The surface we are looking at belongs to a putative transcriptional regulator from Listeriaceae, and it spans a helix, neighbouring strands and nearby loops. The binder covering it was a nanobody, and both chains are numbered sequentially here.

The target: MQKRKIDFSCGADVTSSVIGGKWKLQILFRLMDKTIRFNEFRRLIPEITQRMLTLQLRELEEDGIVHREIYHQIPPKVEYSLTDLGESLIPLVRAMCDWGDINKNTIINNRTITKHTKEPSQL

The starting nanobody: QVQLVESGGGLVQAGDSLTLSCAASGRTLRLYRMGWFRQHPGKEREFVASISWFNGKTYYADSVKGRFTISRDDVKNMVYLQMNSLKPEDTAVYYCAAKRSARDVMDPERYSYWGQGTQVTVSS

Computed backbone of the complex, before any changes:
């Protein structure tokens, strides 16, 4: 089990530690208004591996953001939802998604132009 | 694990007030939403009120709005249900319950921990 940092320098450092990385924002976006089963995440985020999804959800659970509920029925059901602490992140997640939606084409264009505006190699 | 113990039930007259208490113990209580449910004779449990340990946000069933107030004491780890203007229809076993999810606040099947209940009887 990896130990995660507890020596934060500022509030931004805390927030980055909790929601940062490739997948957690997308997971939180899906949880904003509903309870989701593990396999549904795989469908909604098809590029995430099962191992990575398990790790991401475990970390969110450890941070108190996400709750994992196991229903001991046949077949077993495992659901994920936000805690009240996790709910407090919704305005931030929404703002990040809104900014991305508004600026998607600008970012794509900038990255495409950067790839095509190369100087000739020289030393 | 969370453990919940209710107290404060009893026999009162219509129009009286009564305060129920729920003593909570366990790890990470701050991550939980606490609720009060009640069960009338021969009926299923129904939602009364809930409060978040995290931010104090409350919800009430329509039948108790304006008469009941849920509150918490973060130091004593207590949740209270102040019941004013009691009616015979409020007669029930009252249960304290806890869940970690912020969703489905009014659904008793979504609460993971329960007390054993305390009887409230309101005579006409």
């Amino acid at each position: 089990m990896q130990k995660r940092k507890i020596d934060f320098s500022c509030g931004a450092d805390v927030t980055s530690s909790v929601i940062g990385g490739k997948w957690k924002l997308q997971i939180l976006f899906r949880l904003m208004d509903k309870t989701i089963r593990f396999n549904e995440f795989r469908r909604l985020i098809p590029e995430i591996t099962q191992r990575m999804l398990t790790l991401q959800l475990r970390e969110l659970e450890e941070d108190g953001i996400v709750h994992r509920e196991i229903y001991h029925q046949i077949p077993p059901k495992v659901e994920y939802s936000l805690t009240d602490l996790g709910e407090s992140l919704i305005p931030l997640v929404r703002a990040m998604c809104d900014w991305g939606d508004i600026n998607k084409n600008t970012i794509i264009n900038n990255r495409t132009i950067t790839k095509h505006t190369k100087e000739p190699s020289q030393l | 694990q969370v453990q919940l113990v209710e107290s404060g039930g009893g026999l009162v007259q219509a129009g009286d007030s009564l305060t129920l208490s729920c003593a909570a113990s366990g790890r990470t209580l701050r991550l939980y939403r606490m609720g009060w449910f009640r069960q009338h004779p021969g009926k299923e449990r129904e939602f009364v009120a809930s409060i978040s340990w995290f931010n104090g946000k409350t919800y009430y069933a329509d039948s108790v709005k304006g008469r009941f107030t849920i509150s918490r004491d973060d130091v004593k780890n207590m949740v209270y249900l102040q019941m004013n203007s009691l009616k015979p229809e409020d007669t029930a076993v009252y249960y304290c319950a806890a869940k970690r999810s912020a969703r489905d606040v009014m659904d008793p099947e979504r609460y993971s921990y329960w007390g054993q209940g305390t009887q409230v009887t309101v005579s006409s």

Each design was made from the best one so far, which I'll call the template, and compared with it. All structures and binding effects were computed, and would need confirming by experiment.

## Position 52

We began with Ser52Arg. Against the target, this variant was predicted to perform far worse than the template. The binder's small serine had packed against the target's Asp84 and hydrogen-bonded to it. Arginine might seem a natural partner for an acid, yet no reliable pose emerged, leaving no new contacts to explain why.

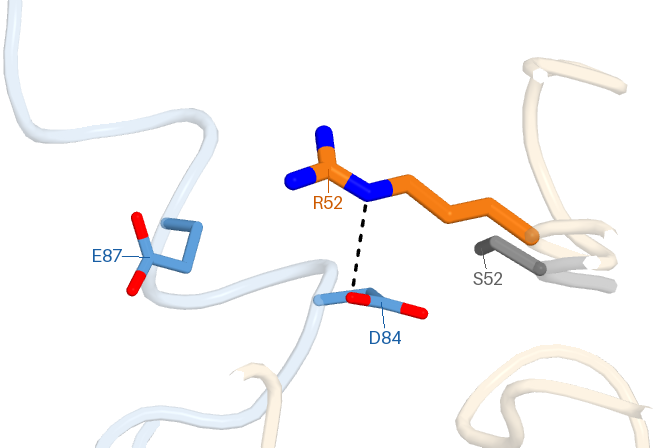
Ser52Arg near the target's Asp84 and Glu87, with the old side chain gray, the new one orange and target residues blue. The close-ups each come from a single predicted structure, whose polar contacts are dashed; the text follows the consensus of the predictions, so the two can differ.

## Positions 102 and 103

With Ala102Ser and Arg103Gly, recognition was expected to deteriorate sharply. In CDR3, Ala102 had bonded backbone to backbone with the target's Leu82 and packed against Thr83, Asp84 and Glu87. Arg103 had reached the target's Met32 backbone, Asp33 and Glu87, the last through a salt bridge. The variant had no dependable pose, and either replacement could have been responsible.

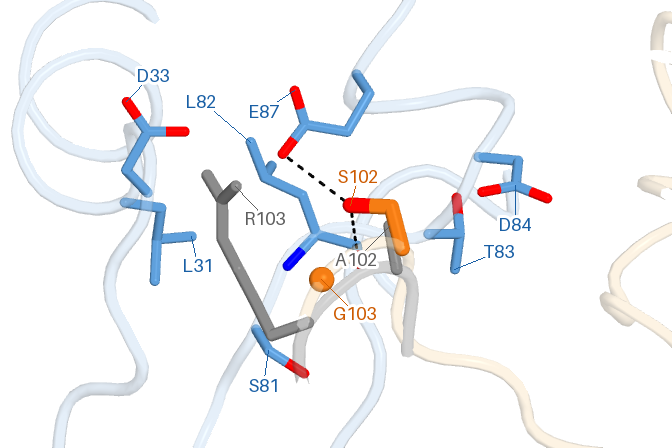
Ala102Ser and Arg103Gly beside the target's Asp33, Leu82, Asp84 and Glu87.

## Positions 33 and 103

Arg33Tyr with Arg103Lys was a large predicted loss for binding. The two arginines had formed salt bridges with the target's Asp84 and Glu87, respectively. Tyrosine drops the charge, while lysine keeps it but offers fewer hydrogen bonds. The model could not place this binder with confidence.

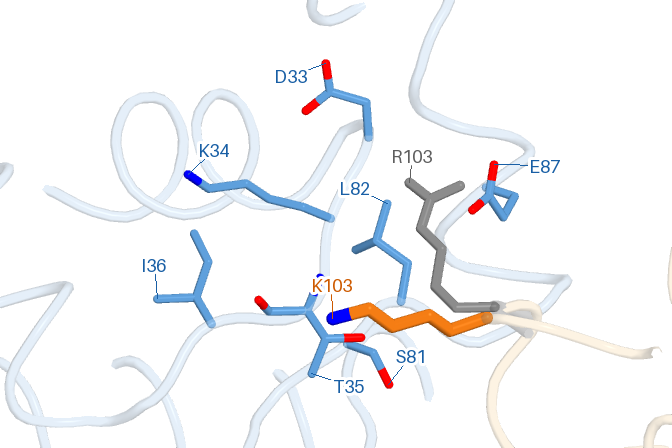
Arg103Lys, laid onto the template's pose, near the target's Asp33 and Glu87.

## Positions 101 and 102

The computed binding call for Ser101His with Ala102His was a heavy loss. Ser101 had hydrogen-bonded to the target's Ser81, right beside Ala102's backbone bond. Two rings may have crowded this close approach, though no trustworthy pose was found to show it.

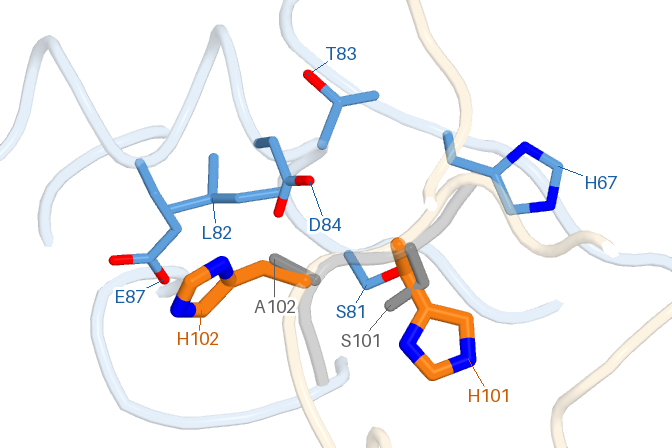
Ser101His and Ala102His by the target's His67, Ser81 and Leu82.

## Positions 102 and 110

The variant carrying Ala102Val and Arg110Lys was predicted to fare far worse than the template. Valine added branching where alanine had nestled against the target, and lysine shortened a side chain that had hydrogen-bonded to the target's Tyr71 and paired with Glu79. With the pose uncertain, the two effects could not be separated.

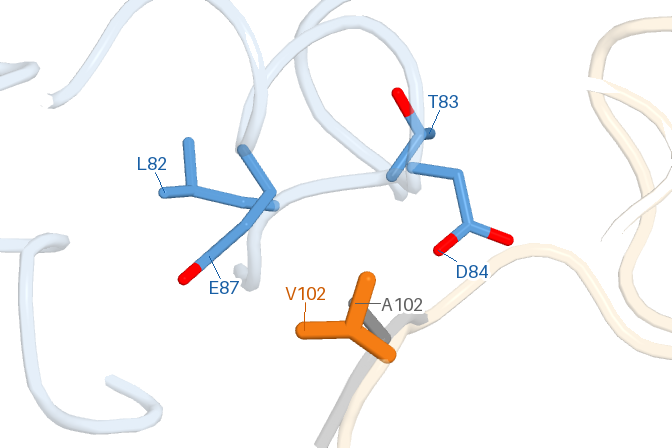
Ala102Val beside the target's Leu82, Thr83, Asp84 and Glu87.

## Positions 100 and 103

Given Arg100Tyr and Arg103Asn, modelled recognition fell steeply. Arg100 had rested against the target's His67, and asparagine at 103 could not supply the salt bridge to the target's Glu87. Two positive charges were gone, and no convincing pose remained. The starting nanobody was still our template.

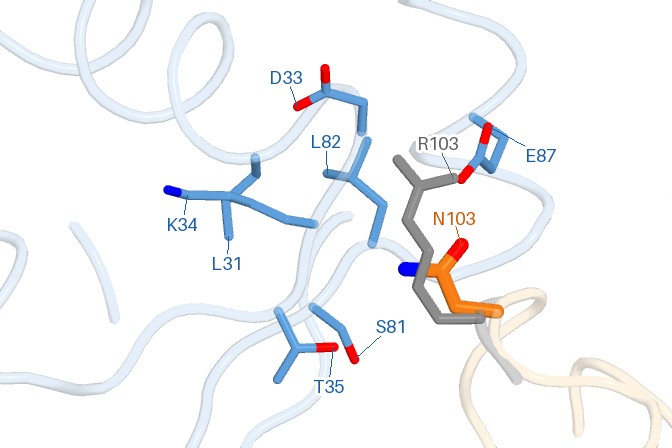
Arg103Asn, laid onto the template's pose, near the target's Asp33 and Glu87.

## Positions 31 and 54

Leu31Val with Phe54Trp was a predicted gain for binding. In CDR1, valine kept leucine's contact with the target's Gly64 and added Leu85. In CDR2, phenylalanine had covered the target's Asp84, Leu85 and Ser88; the broader tryptophan covered Asp84, Glu87, Ser88 and Pro91.

Elsewhere, the binder's Arg30 and Trp53 gained backbone hydrogen bonds to Leu85 and Asp84, respectively, and Arg33 added a salt bridge to Glu87. Ala102 lost its packing on Asp84, and Arg110 its bridge to Glu79. The pair probably seated the binder better along the helix, and it became the template.

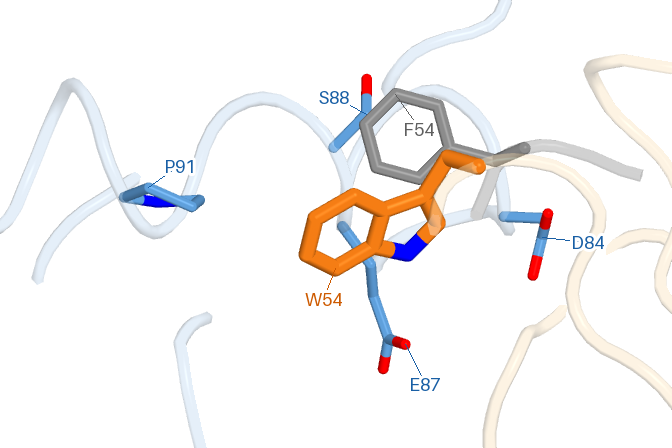
Phe54Trp, with the old binder laid onto the new pose, against the target's Asp84, Glu87, Ser88 and Pro91.

## Position 34

For Met34Phe, the computed call was a gain. Neither side chain touched the target steadily, and the binder's Trp53 lost its packing against the target's Leu85, so contacts did not explain the result. Perhaps phenylalanine supported CDR1 from within. It joined the template.

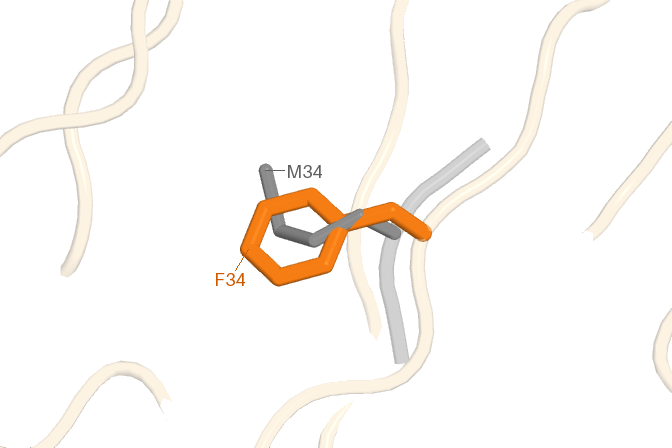
Met34Phe, with no target residue close enough to be drawn.

## Positions 33 and 110

Against the target, the Arg33Trp and Arg110Gly variant was expected to perform far worse than the template. Tryptophan could not replace Arg33's salt bridges to the target's Asp84 and Glu87, and glycine had no side chain to offer Tyr71. No credible pose emerged.

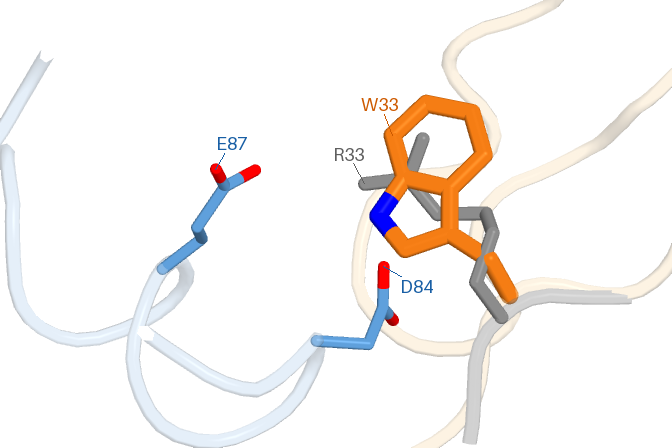
Arg33Trp, laid onto the template's pose, near the target's Asp84 and Glu87.

## Positions 30 and 31

With Arg30Ile and Val31Ala, recognition was predicted to deteriorate severely. Arg30 and Val31 had made backbone bonds to the target's Leu85 and Asp84, and valine had packed against Gly64 and Leu85. Backbone bonds can survive a replacement, so altered loop shape or thinner packing may have mattered, but the pose was too uncertain to tell.

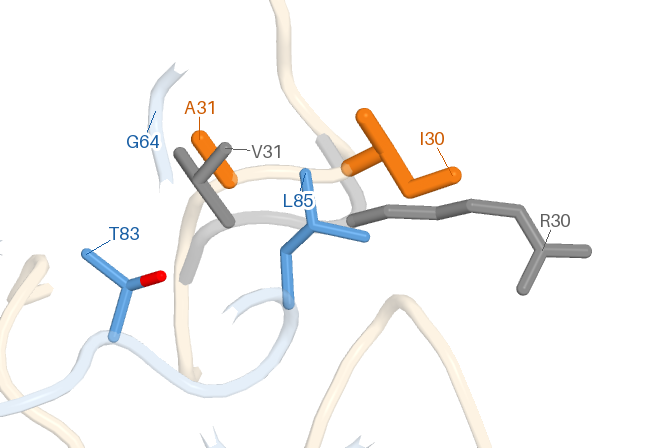
Arg30Ile and Val31Ala by the target's Gly64, Thr83 and Leu85.

## Position 31

Val31Thr was a loss for predicted binding. Threonine kept the packing against the target's Gly64 and Leu85 and the backbone bond to Asp84. Since the shapes are so alike, I would infer that a hydroxyl suited this spot less well than a methyl.

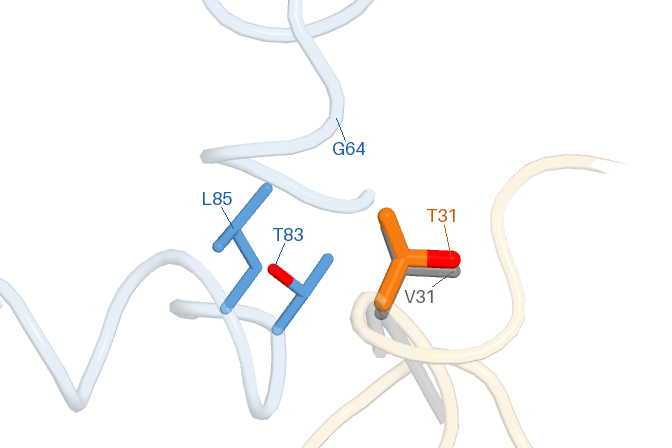
Val31Thr beside the target's Gly64, Thr83 and Leu85.

## Positions 101 and 110

The modelled call for Ser101His with Arg110Phe was a large loss. Histidine preserved serine's contact with the target's His67 and hydrogen bond to Ser81, and also packed against Ser81. Phenylalanine only grazed the target's Tyr71, where arginine had both packed and hydrogen-bonded. That pointed toward position 110, without proving it.

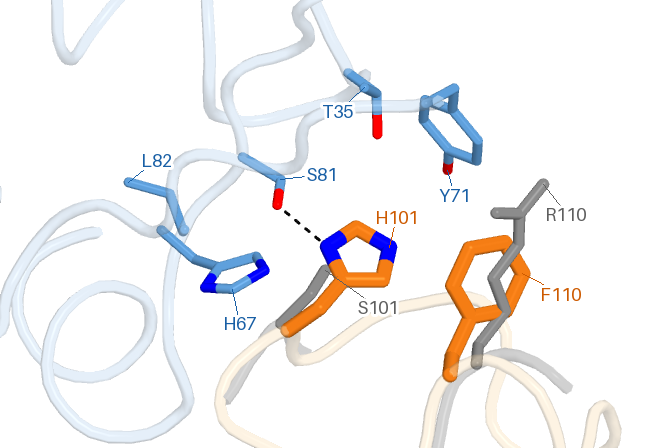
Ser101His and Arg110Phe near the target's His67, Tyr71 and Ser81.

## Positions 54 and 102

The Trp54Tyr and Ala102Gly variant was predicted to do far worse than the template. Tyrosine offered a smaller ring to the target's Glu87, Ser88 and Pro91. Glycine removed the methyl that had met Glu87, and may have loosened the backbone bonded to Leu82. The binder found no well-defined pose.

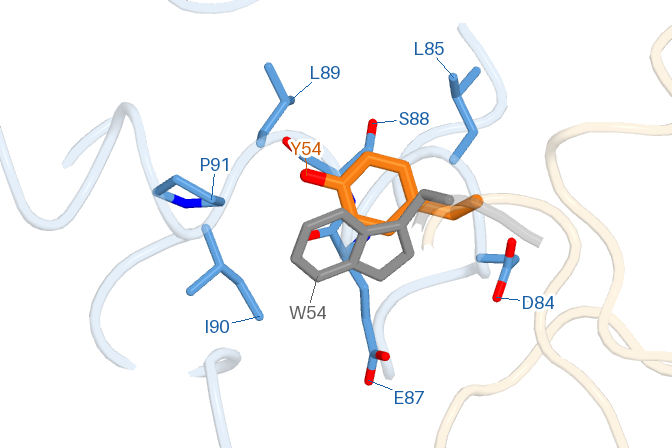
Trp54Tyr, laid onto the template's pose, by the target's Glu87, Ser88 and Pro91.

## Position 103

With Arg103Gly alone, computed recognition dropped sharply. In this template, arginine had hydrogen-bonded to the backbone of the target's Asp33 and packed against Lys34 and Ser81. Glycine made no lasting contact, suggesting that the long side chain had anchored CDR3 to this target loop.

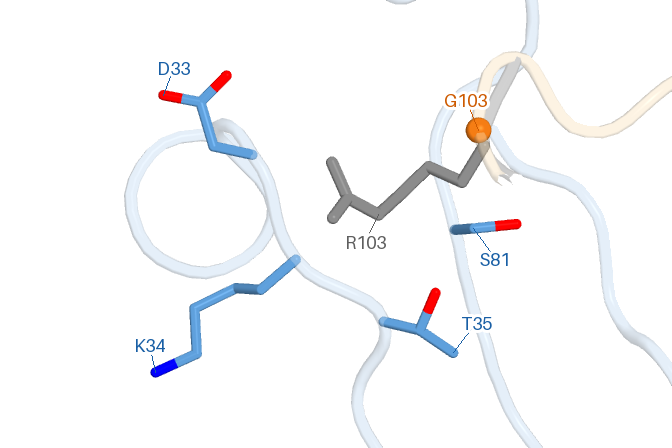
Arg103Gly near the target's Asp33, Lys34, Thr35 and Ser81.

## Positions 52 and 112

Ser52Arg with Ser112His was a predicted gain for binding. Position 52 traded its hydrogen bond to the target's Asp84 for a salt bridge to Glu87. Histidine hydrogen-bonded to the target's Glu69, where serine had made no steady contact. The binder's Val31 also gained packing against Thr83, and Trp54 a hydrogen bond to Glu87.

Remember that Ser52Arg alone had fared badly in the starting nanobody. The intervening replacements may have accommodated it, or His112 may have compensated. Both were carried forward.

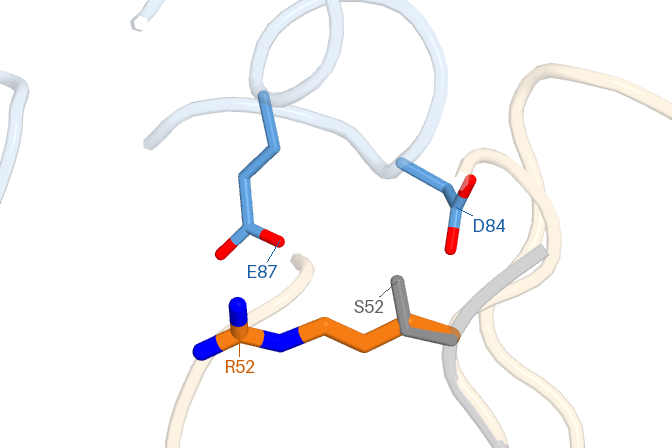
Ser52Arg near the target's Asp84 and Glu87.

## The resulting nanobody

That design was the best overall, combining Leu31Val, Met34Phe, Ser52Arg, Phe54Trp and Ser112His. It was predicted to bind far better than the start, with a confidently modelled interface.

Its sequence: QVQLVESGGGLVQAGDSLTLSCAASGRTLRVYRFGWFRQHPGKEREFVASIRWWNGKTYYADSVKGRFTISRDDVKNMVYLQMNSLKPEDTAVYYCAAKRSARDVMDPERYHYWGQGTQVTVSS

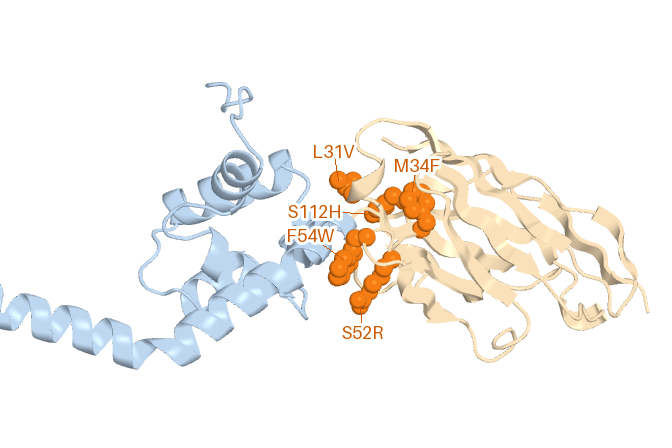
The whole final complex, target pale blue and binder pale orange, with side chains that differ from the start as orange spheres.

So what did this target want? The predictions favored positive charge facing its Asp84 and Glu87, from the binder's Arg33 and, in the final setting, Arg52. They favored a broad tryptophan at 54 along the helix, a compact nonpolar valine at 31, and phenylalanine at 34, away from the interface.

In CDR3, they favored small Ser101 and Ala102 against the target's Ser81 and Leu82, with long, hydrogen-bonding arginines at 103 and 110 reaching the Asp33 loop and Tyr71, and His112 meeting Glu69. They argued against threonine at 31 and glycine at 103. Every design that replaced Arg33, Ala102 or Arg110 also fared poorly, though always alongside another replacement, so leaving those three alone was the cautious reading.